# Design review: a minibinder against the Actinomycetes mini-circle protein

Target, the mini-circle protein: MTEINIGQEPPLAGTEVEALIGSLNRMRGYLLWKCGGLDAAGIRATLGPSTLTLGGLLKHLSAVEAVTFAWKLHGRRPFPPFDEWDWDDGASLFRVEDDDTPESLETLFKESVAKGQALVDEAIATVGLGGDADIADDQGTHANVRRLVYDMIEEYGRHVGHADLIRESVDGLVGEDPSD

Starting binder: MKGDFDAEIAQAAFDEISASENPDDRAARRAVAEEFFGDDAWPVSRFLYLYRRNPRSVPRVIEWLRS

All structures and binding outcomes here are computed predictions, with no experiment behind them.

1. The mutation p.Arg46Glu reverses a charge in binder helix 3, where Arg46 lies against target Trp71. It is predicted to be neutral, and the starting design remains the template. Glu46 keeps the contact and adds a hydrogen bond to Trp71, which suggests that neither charge has an advantage beside this ring.

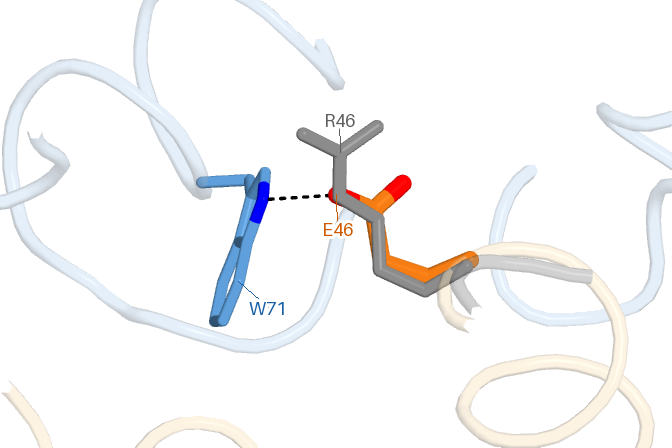
p.Arg46Glu beside target Trp71, with the old side chain gray, the new one orange and target residues blue. Only one of the repeated predictions is pictured each time, with dashes for its possible hydrogen bonds; a bond that most other predictions lack is treated as absent in the text.

2. In helix 3, p.Tyr49Arg replaces a ring that only grazes target Asp88. The predicted effect is negative, and the template stands. The variant cannot be placed reliably on the target, so no contacts are available to explain the result.

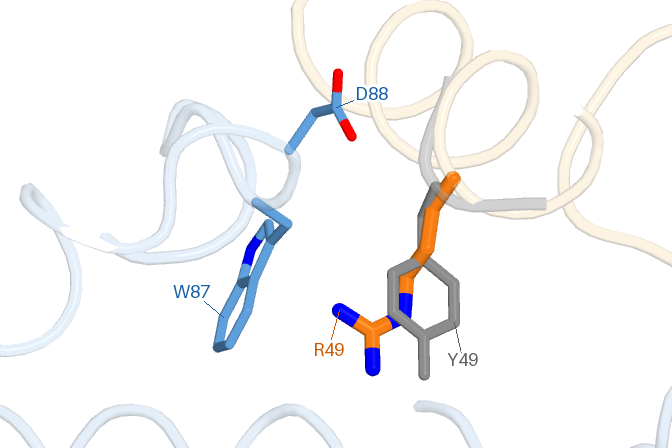
p.Tyr49Arg with target Trp87 and Asp88.

3. With p.Arg46Met, the arginine resting on target Trp71 becomes uncharged. This is predicted to boost binding greatly, and the variant becomes the template. Met46 reaches both Trp71 and Trp87 of the target. Binder Phe5 also meets target Trp71, and binder Lys2 gains a salt bridge to target Asp134. A flexible, nonpolar chain probably suits these aromatic rings better than either arginine or glutamate.

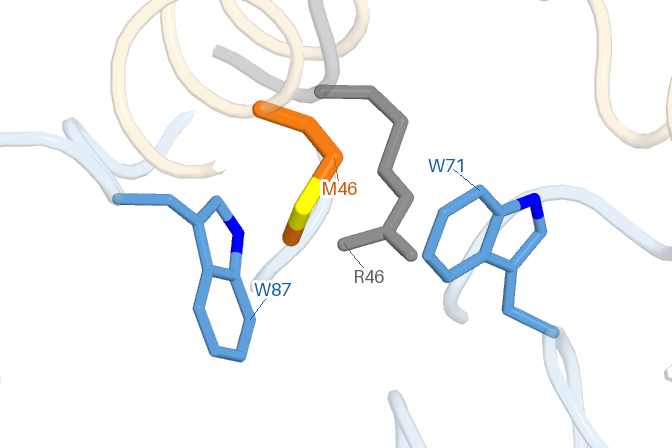
p.Arg46Met with target Trp71 and Trp87.

4. The mutation p.Trp42Tyr shrinks a helix 3 residue that touches target Trp71, Arg77, Pro78, Asp83 and Trp87. The variant is predicted to bind more weakly and is dropped. Tyr42 retains only Arg77 and Pro78, and binder Lys2 loses its salt bridge, although binder Arg56 gains one with target Asp138. The smaller ring likely fills this site less well.

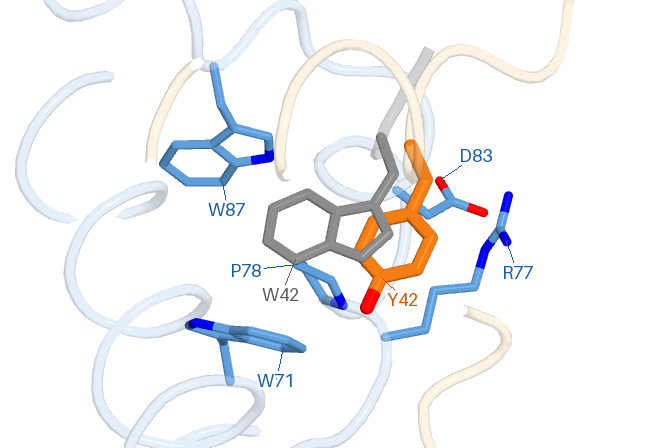
p.Trp42Tyr among target Trp71, Arg77, Pro78, Asp83 and Trp87.

5. In the binder's N-terminal loop, p.Gly3Ser adds a side chain where the backbone hydrogen-bonds to that of target Gly75. Predicted binding is essentially unchanged, so the template keeps glycine. Ser3 preserves the bond and touches target Trp71, while binder Lys2 lets go of target Asp134. Gains and losses may cancel.

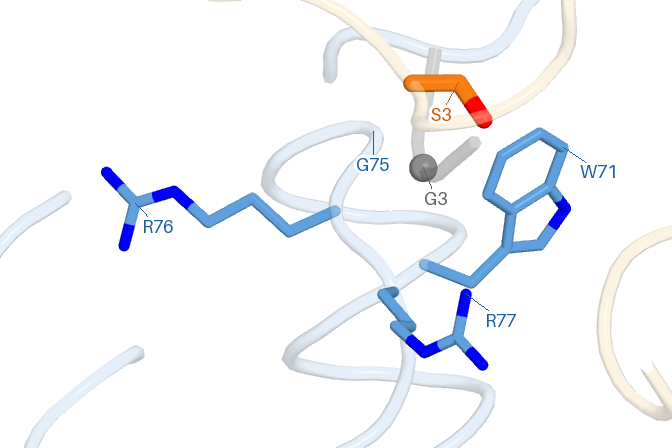
p.Gly3Ser near target Trp71, Gly75, Arg76 and Arg77.

6. This step, p.Arg52Tyr, removes a helix 3 arginine that forms a salt bridge with target Asp88 and hydrogen-bonds to its backbone. It is predicted to be deleterious and is not kept. Tyr52 scarcely reaches Asp88, and binder Met46 loses contact with target Trp87. The aspartate appears to favor a positively charged partner.

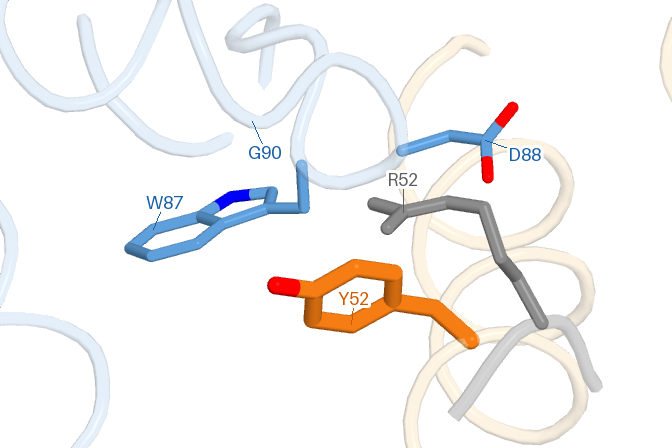
p.Arg52Tyr with target Trp87, Asp88 and Gly90.

7. The combination p.Phe5Val/p.Trp42Tyr/p.Leu48Glu alters the loop phenylalanine on target Trp71, the broadly engaged tryptophan, and a helix 3 leucine against target Asp88. The result is a poorer predicted binder and is set aside. Val5 has no stable contact, and Glu48 only brushes Asp88, perhaps through charge repulsion. Tyr42 keeps most of the tryptophan's partners this time, but the binder's loop loses its links to target Gly75 and Asp134. The individual effects cannot be separated.

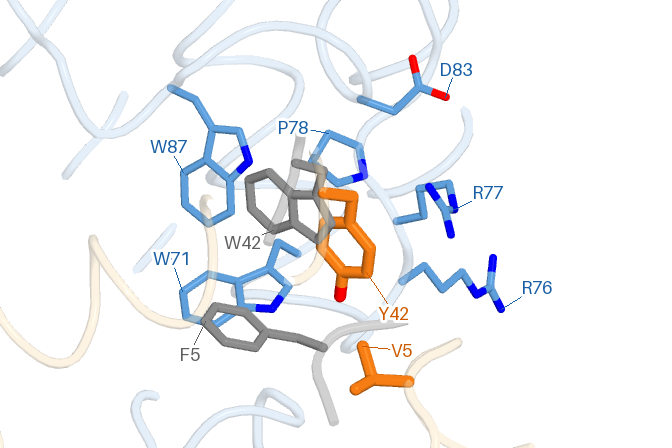
p.Phe5Val/p.Trp42Tyr with target Trp71, Arg76, Arg77, Pro78, Asp83 and Trp87.

8. In helix 3, p.Leu50Tyr lengthens a residue that hardly reaches target Trp71. The predicted effect is positive, making this the new template. Tyr50 hydrogen-bonds to Trp71, and binder Lys2 and Leu65 also settle against that residue, though binder Trp42 loses a backbone hydrogen bond to target Asp83. A long, rigid side chain with a polar tip plausibly spans the gap that leucine leaves.

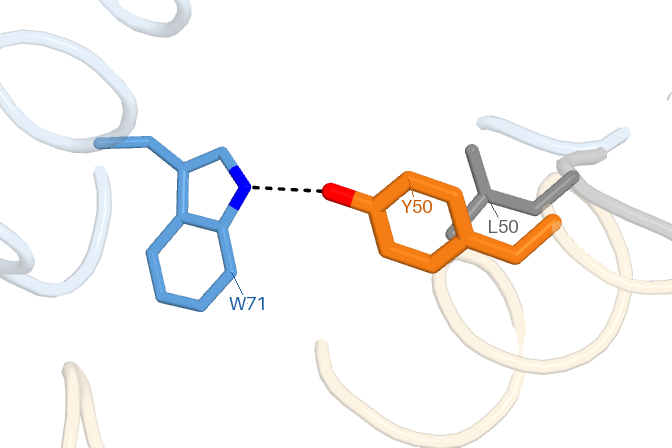
p.Leu50Tyr beside target Trp71.

9. Next comes p.Arg30Met/p.Asp40Ala/p.Trp64Val. Binder Arg30 in helix 2 and Asp40 in a loop form salt bridges with target Asp86 and Arg77, respectively. Binder Trp64 in helix 4 covers target Trp71, Asp134, Ile135 and Ala136 and hydrogen-bonds to the Asp134 backbone. The set is predicted to diminish binding sharply and is discarded. No dependable bound arrangement emerges. Lost charge pairing, lost aromatic bulk or both could be responsible.

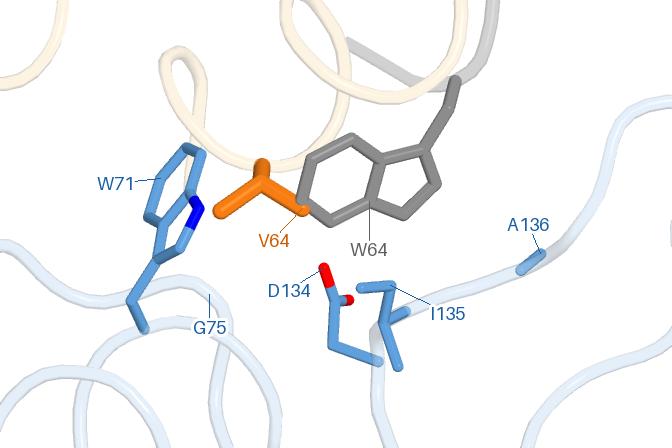
p.Trp64Val, with the variant laid onto the template's pose, near target Trp71, Gly75, Asp134, Ile135 and Ala136.

10. The mutation p.Pro43Gln changes a residue early in helix 3 that has no lasting target contact. The variant is predicted to bind far more weakly, so proline stays. Gln43 likewise finds no partner, and binder Phe5 leaves target Trp71. Contacts alone do little to explain so large a drop; proline may help shape the helix start that positions binder Trp42.

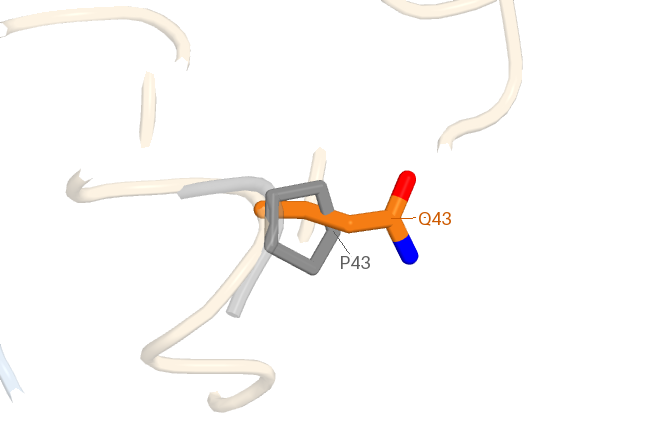
p.Pro43Gln, with no target residue close enough to be drawn.

11. With p.Tyr50Gln, a flexible amide replaces the ring that hydrogen-bonds to target Trp71. The predicted effect is negative, and tyrosine is retained. Gln50 makes no stable contact, and binder Lys2 slips off Trp71. Hydrogen-bonding ability seems insufficient without tyrosine's reach and rigidity.

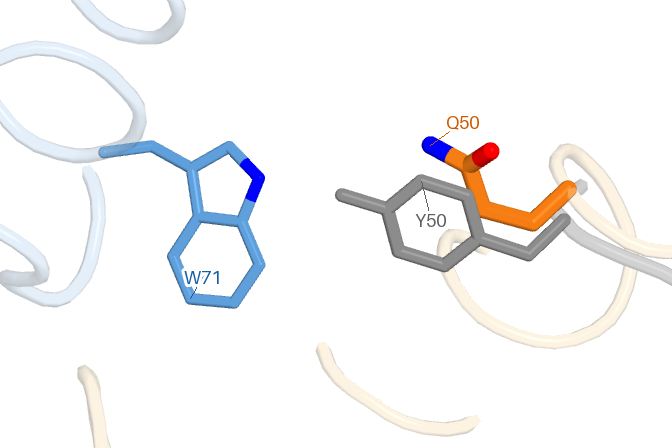
p.Tyr50Gln beside target Trp71.

12. In the N-terminal loop, p.Asp4Gly removes a side chain that forms a salt bridge with target Arg77. It is predicted to diminish binding and is not adopted. Gly4 has no steady partner, and other contacts are unchanged. The missing charge pair is the likely cost, possibly together with a looser loop.

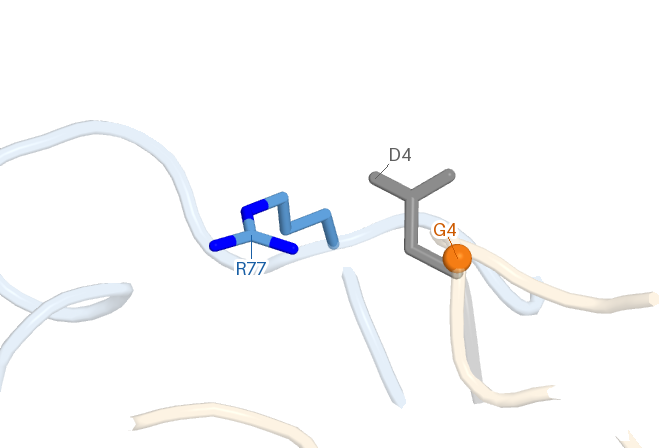
p.Asp4Gly beside target Arg77.

13. This step combines p.Ala41Pro/p.Tyr49Phe/p.Arg60Ala. In binder helix 3, Ala41 touches target Glu84 and Tyr49 skims target Trp87 and Asp88; in helix 4, Arg60 lies against target Asp138. The variant is a better predicted binder and becomes the template. Pro41 and Ala60 keep their predecessors' contacts, while Phe49 now rests on Trp87. Closer aromatic packing may help, as may a stiffer helix start, but no single mutation can be credited.

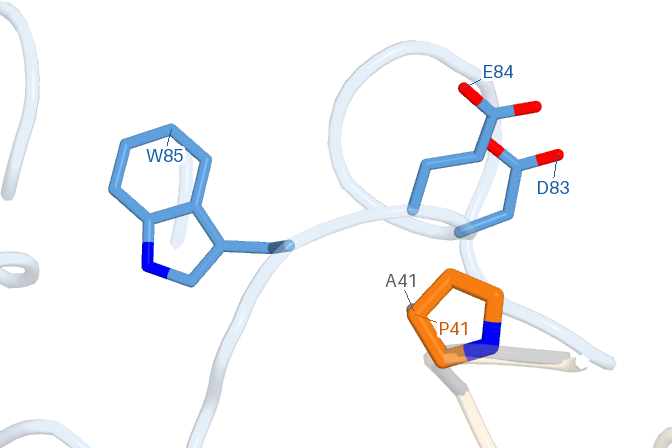
p.Ala41Pro with target Asp83, Glu84 and Trp85.

14. The mutation p.Tyr50Val puts a short, branched side chain in place of the tyrosine hydrogen-bonded to target Trp71. It is predicted to be deleterious, and the template is unchanged. Val50 makes no sustained contact, presumably because it has neither the length nor the hydroxyl.

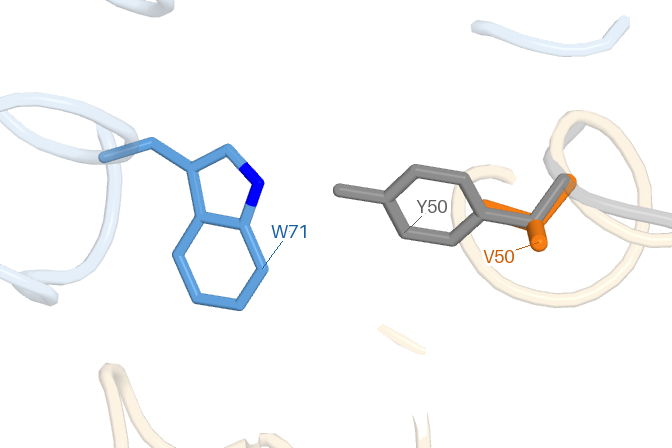
p.Tyr50Val beside target Trp71.

15. In p.Asp4Gly/p.Tyr50Leu/p.Arg53Glu, the binder residues paired with target Arg77 and Trp71 change along with a helix 3 arginine that has no regular target contact. The variant is predicted to bind more weakly and is dropped. Gly4 only grazes Arg77, neither Leu50 nor Glu53 engages, and binder Lys2 loses target Trp71 and Asp134. New contacts elsewhere with target Asp138 and Trp71 apparently do not compensate. This agrees with steps 8 and 12, while the role of Glu53 is unresolved.

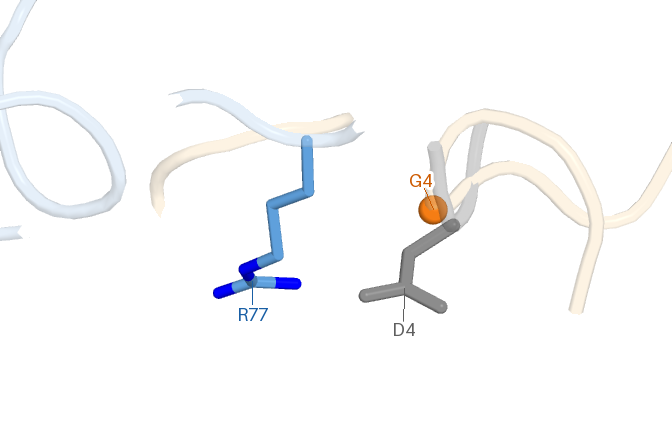
p.Asp4Gly in the combined variant, with target Arg77.

16. The set p.Lys2Arg/p.Ala27Glu/p.Trp42Phe changes the loop lysine on target Trp71 and Asp134, a helix 2 alanine without stable contacts, and the tryptophan against target Trp71, Arg77, Pro78 and Trp87. The predicted effect is negative, and the template stands. Arg2 and Phe42 keep those partners, and Glu27 finds none. Arg2 adds target Gly75 and binder Met46 touches target Trp71, but binder Gly3 loses its backbone bond to Gly75. That loss or the smaller ring at position 42 may matter, though neither is isolated.

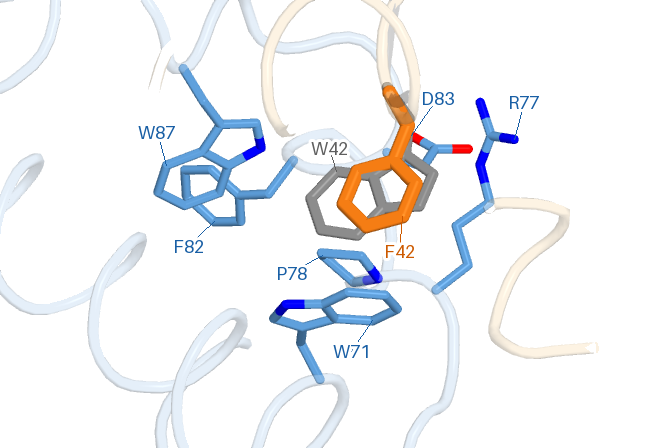
p.Trp42Phe among target Trp71, Arg77, Pro78, Phe82, Asp83 and Trp87.

The best design is the template from step 13. It carries p.Ala41Pro/p.Arg46Met/p.Tyr49Phe/p.Leu50Tyr/p.Arg60Ala, has a confidently modelled interface, and is predicted to bind far more tightly than the starting binder.

Final binder: MKGDFDAEIAQAAFDEISASENPDDRAARRAVAEEFFGDDPWPVSMFLFYYRRNPRSVPAVIEWLRS

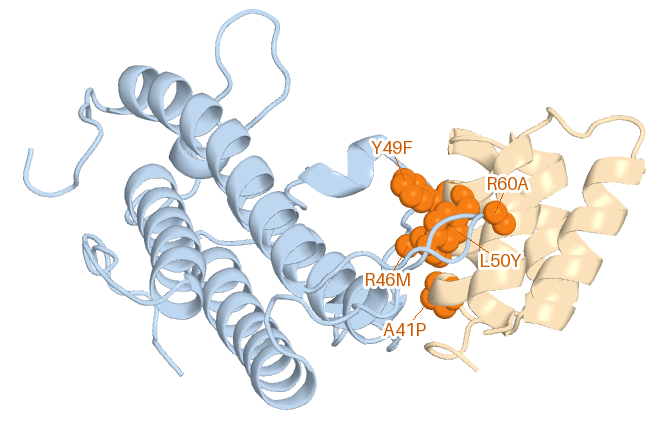
The whole final complex, with the target pale blue, the binder pale orange and side chains that differ from the start as orange spheres.

The predictions favor a binder that surrounds target Trp71 and Trp87 with nonpolar and aromatic side chains. The clearest preferences on the binder are a large tryptophan at position 42, an uncharged methionine at 46, and a tyrosine at 50 long enough to hydrogen-bond to target Trp71. Binder Phe5, Phe49 and Trp64 join this cluster, although their support comes mainly from combined mutations.

Around the cluster, the predictions favor complementary charges: binder Asp4 against target Arg77, and binder Arg52 against target Asp88. The modelled interface also pairs binder Asp40 with target Arg77, binder Arg26 and Arg30 with the target's Asp86 and Asp88 patch, and binder Lys2 with target Asp134, though none of these is mutated alone. The changes to avoid on the binder are smaller rings at 42, a charge at 46, arginine at 49, shorter side chains at 50, removal of the salt bridges, and glutamine in place of Pro43, which appears to matter even without a steady contact with the target.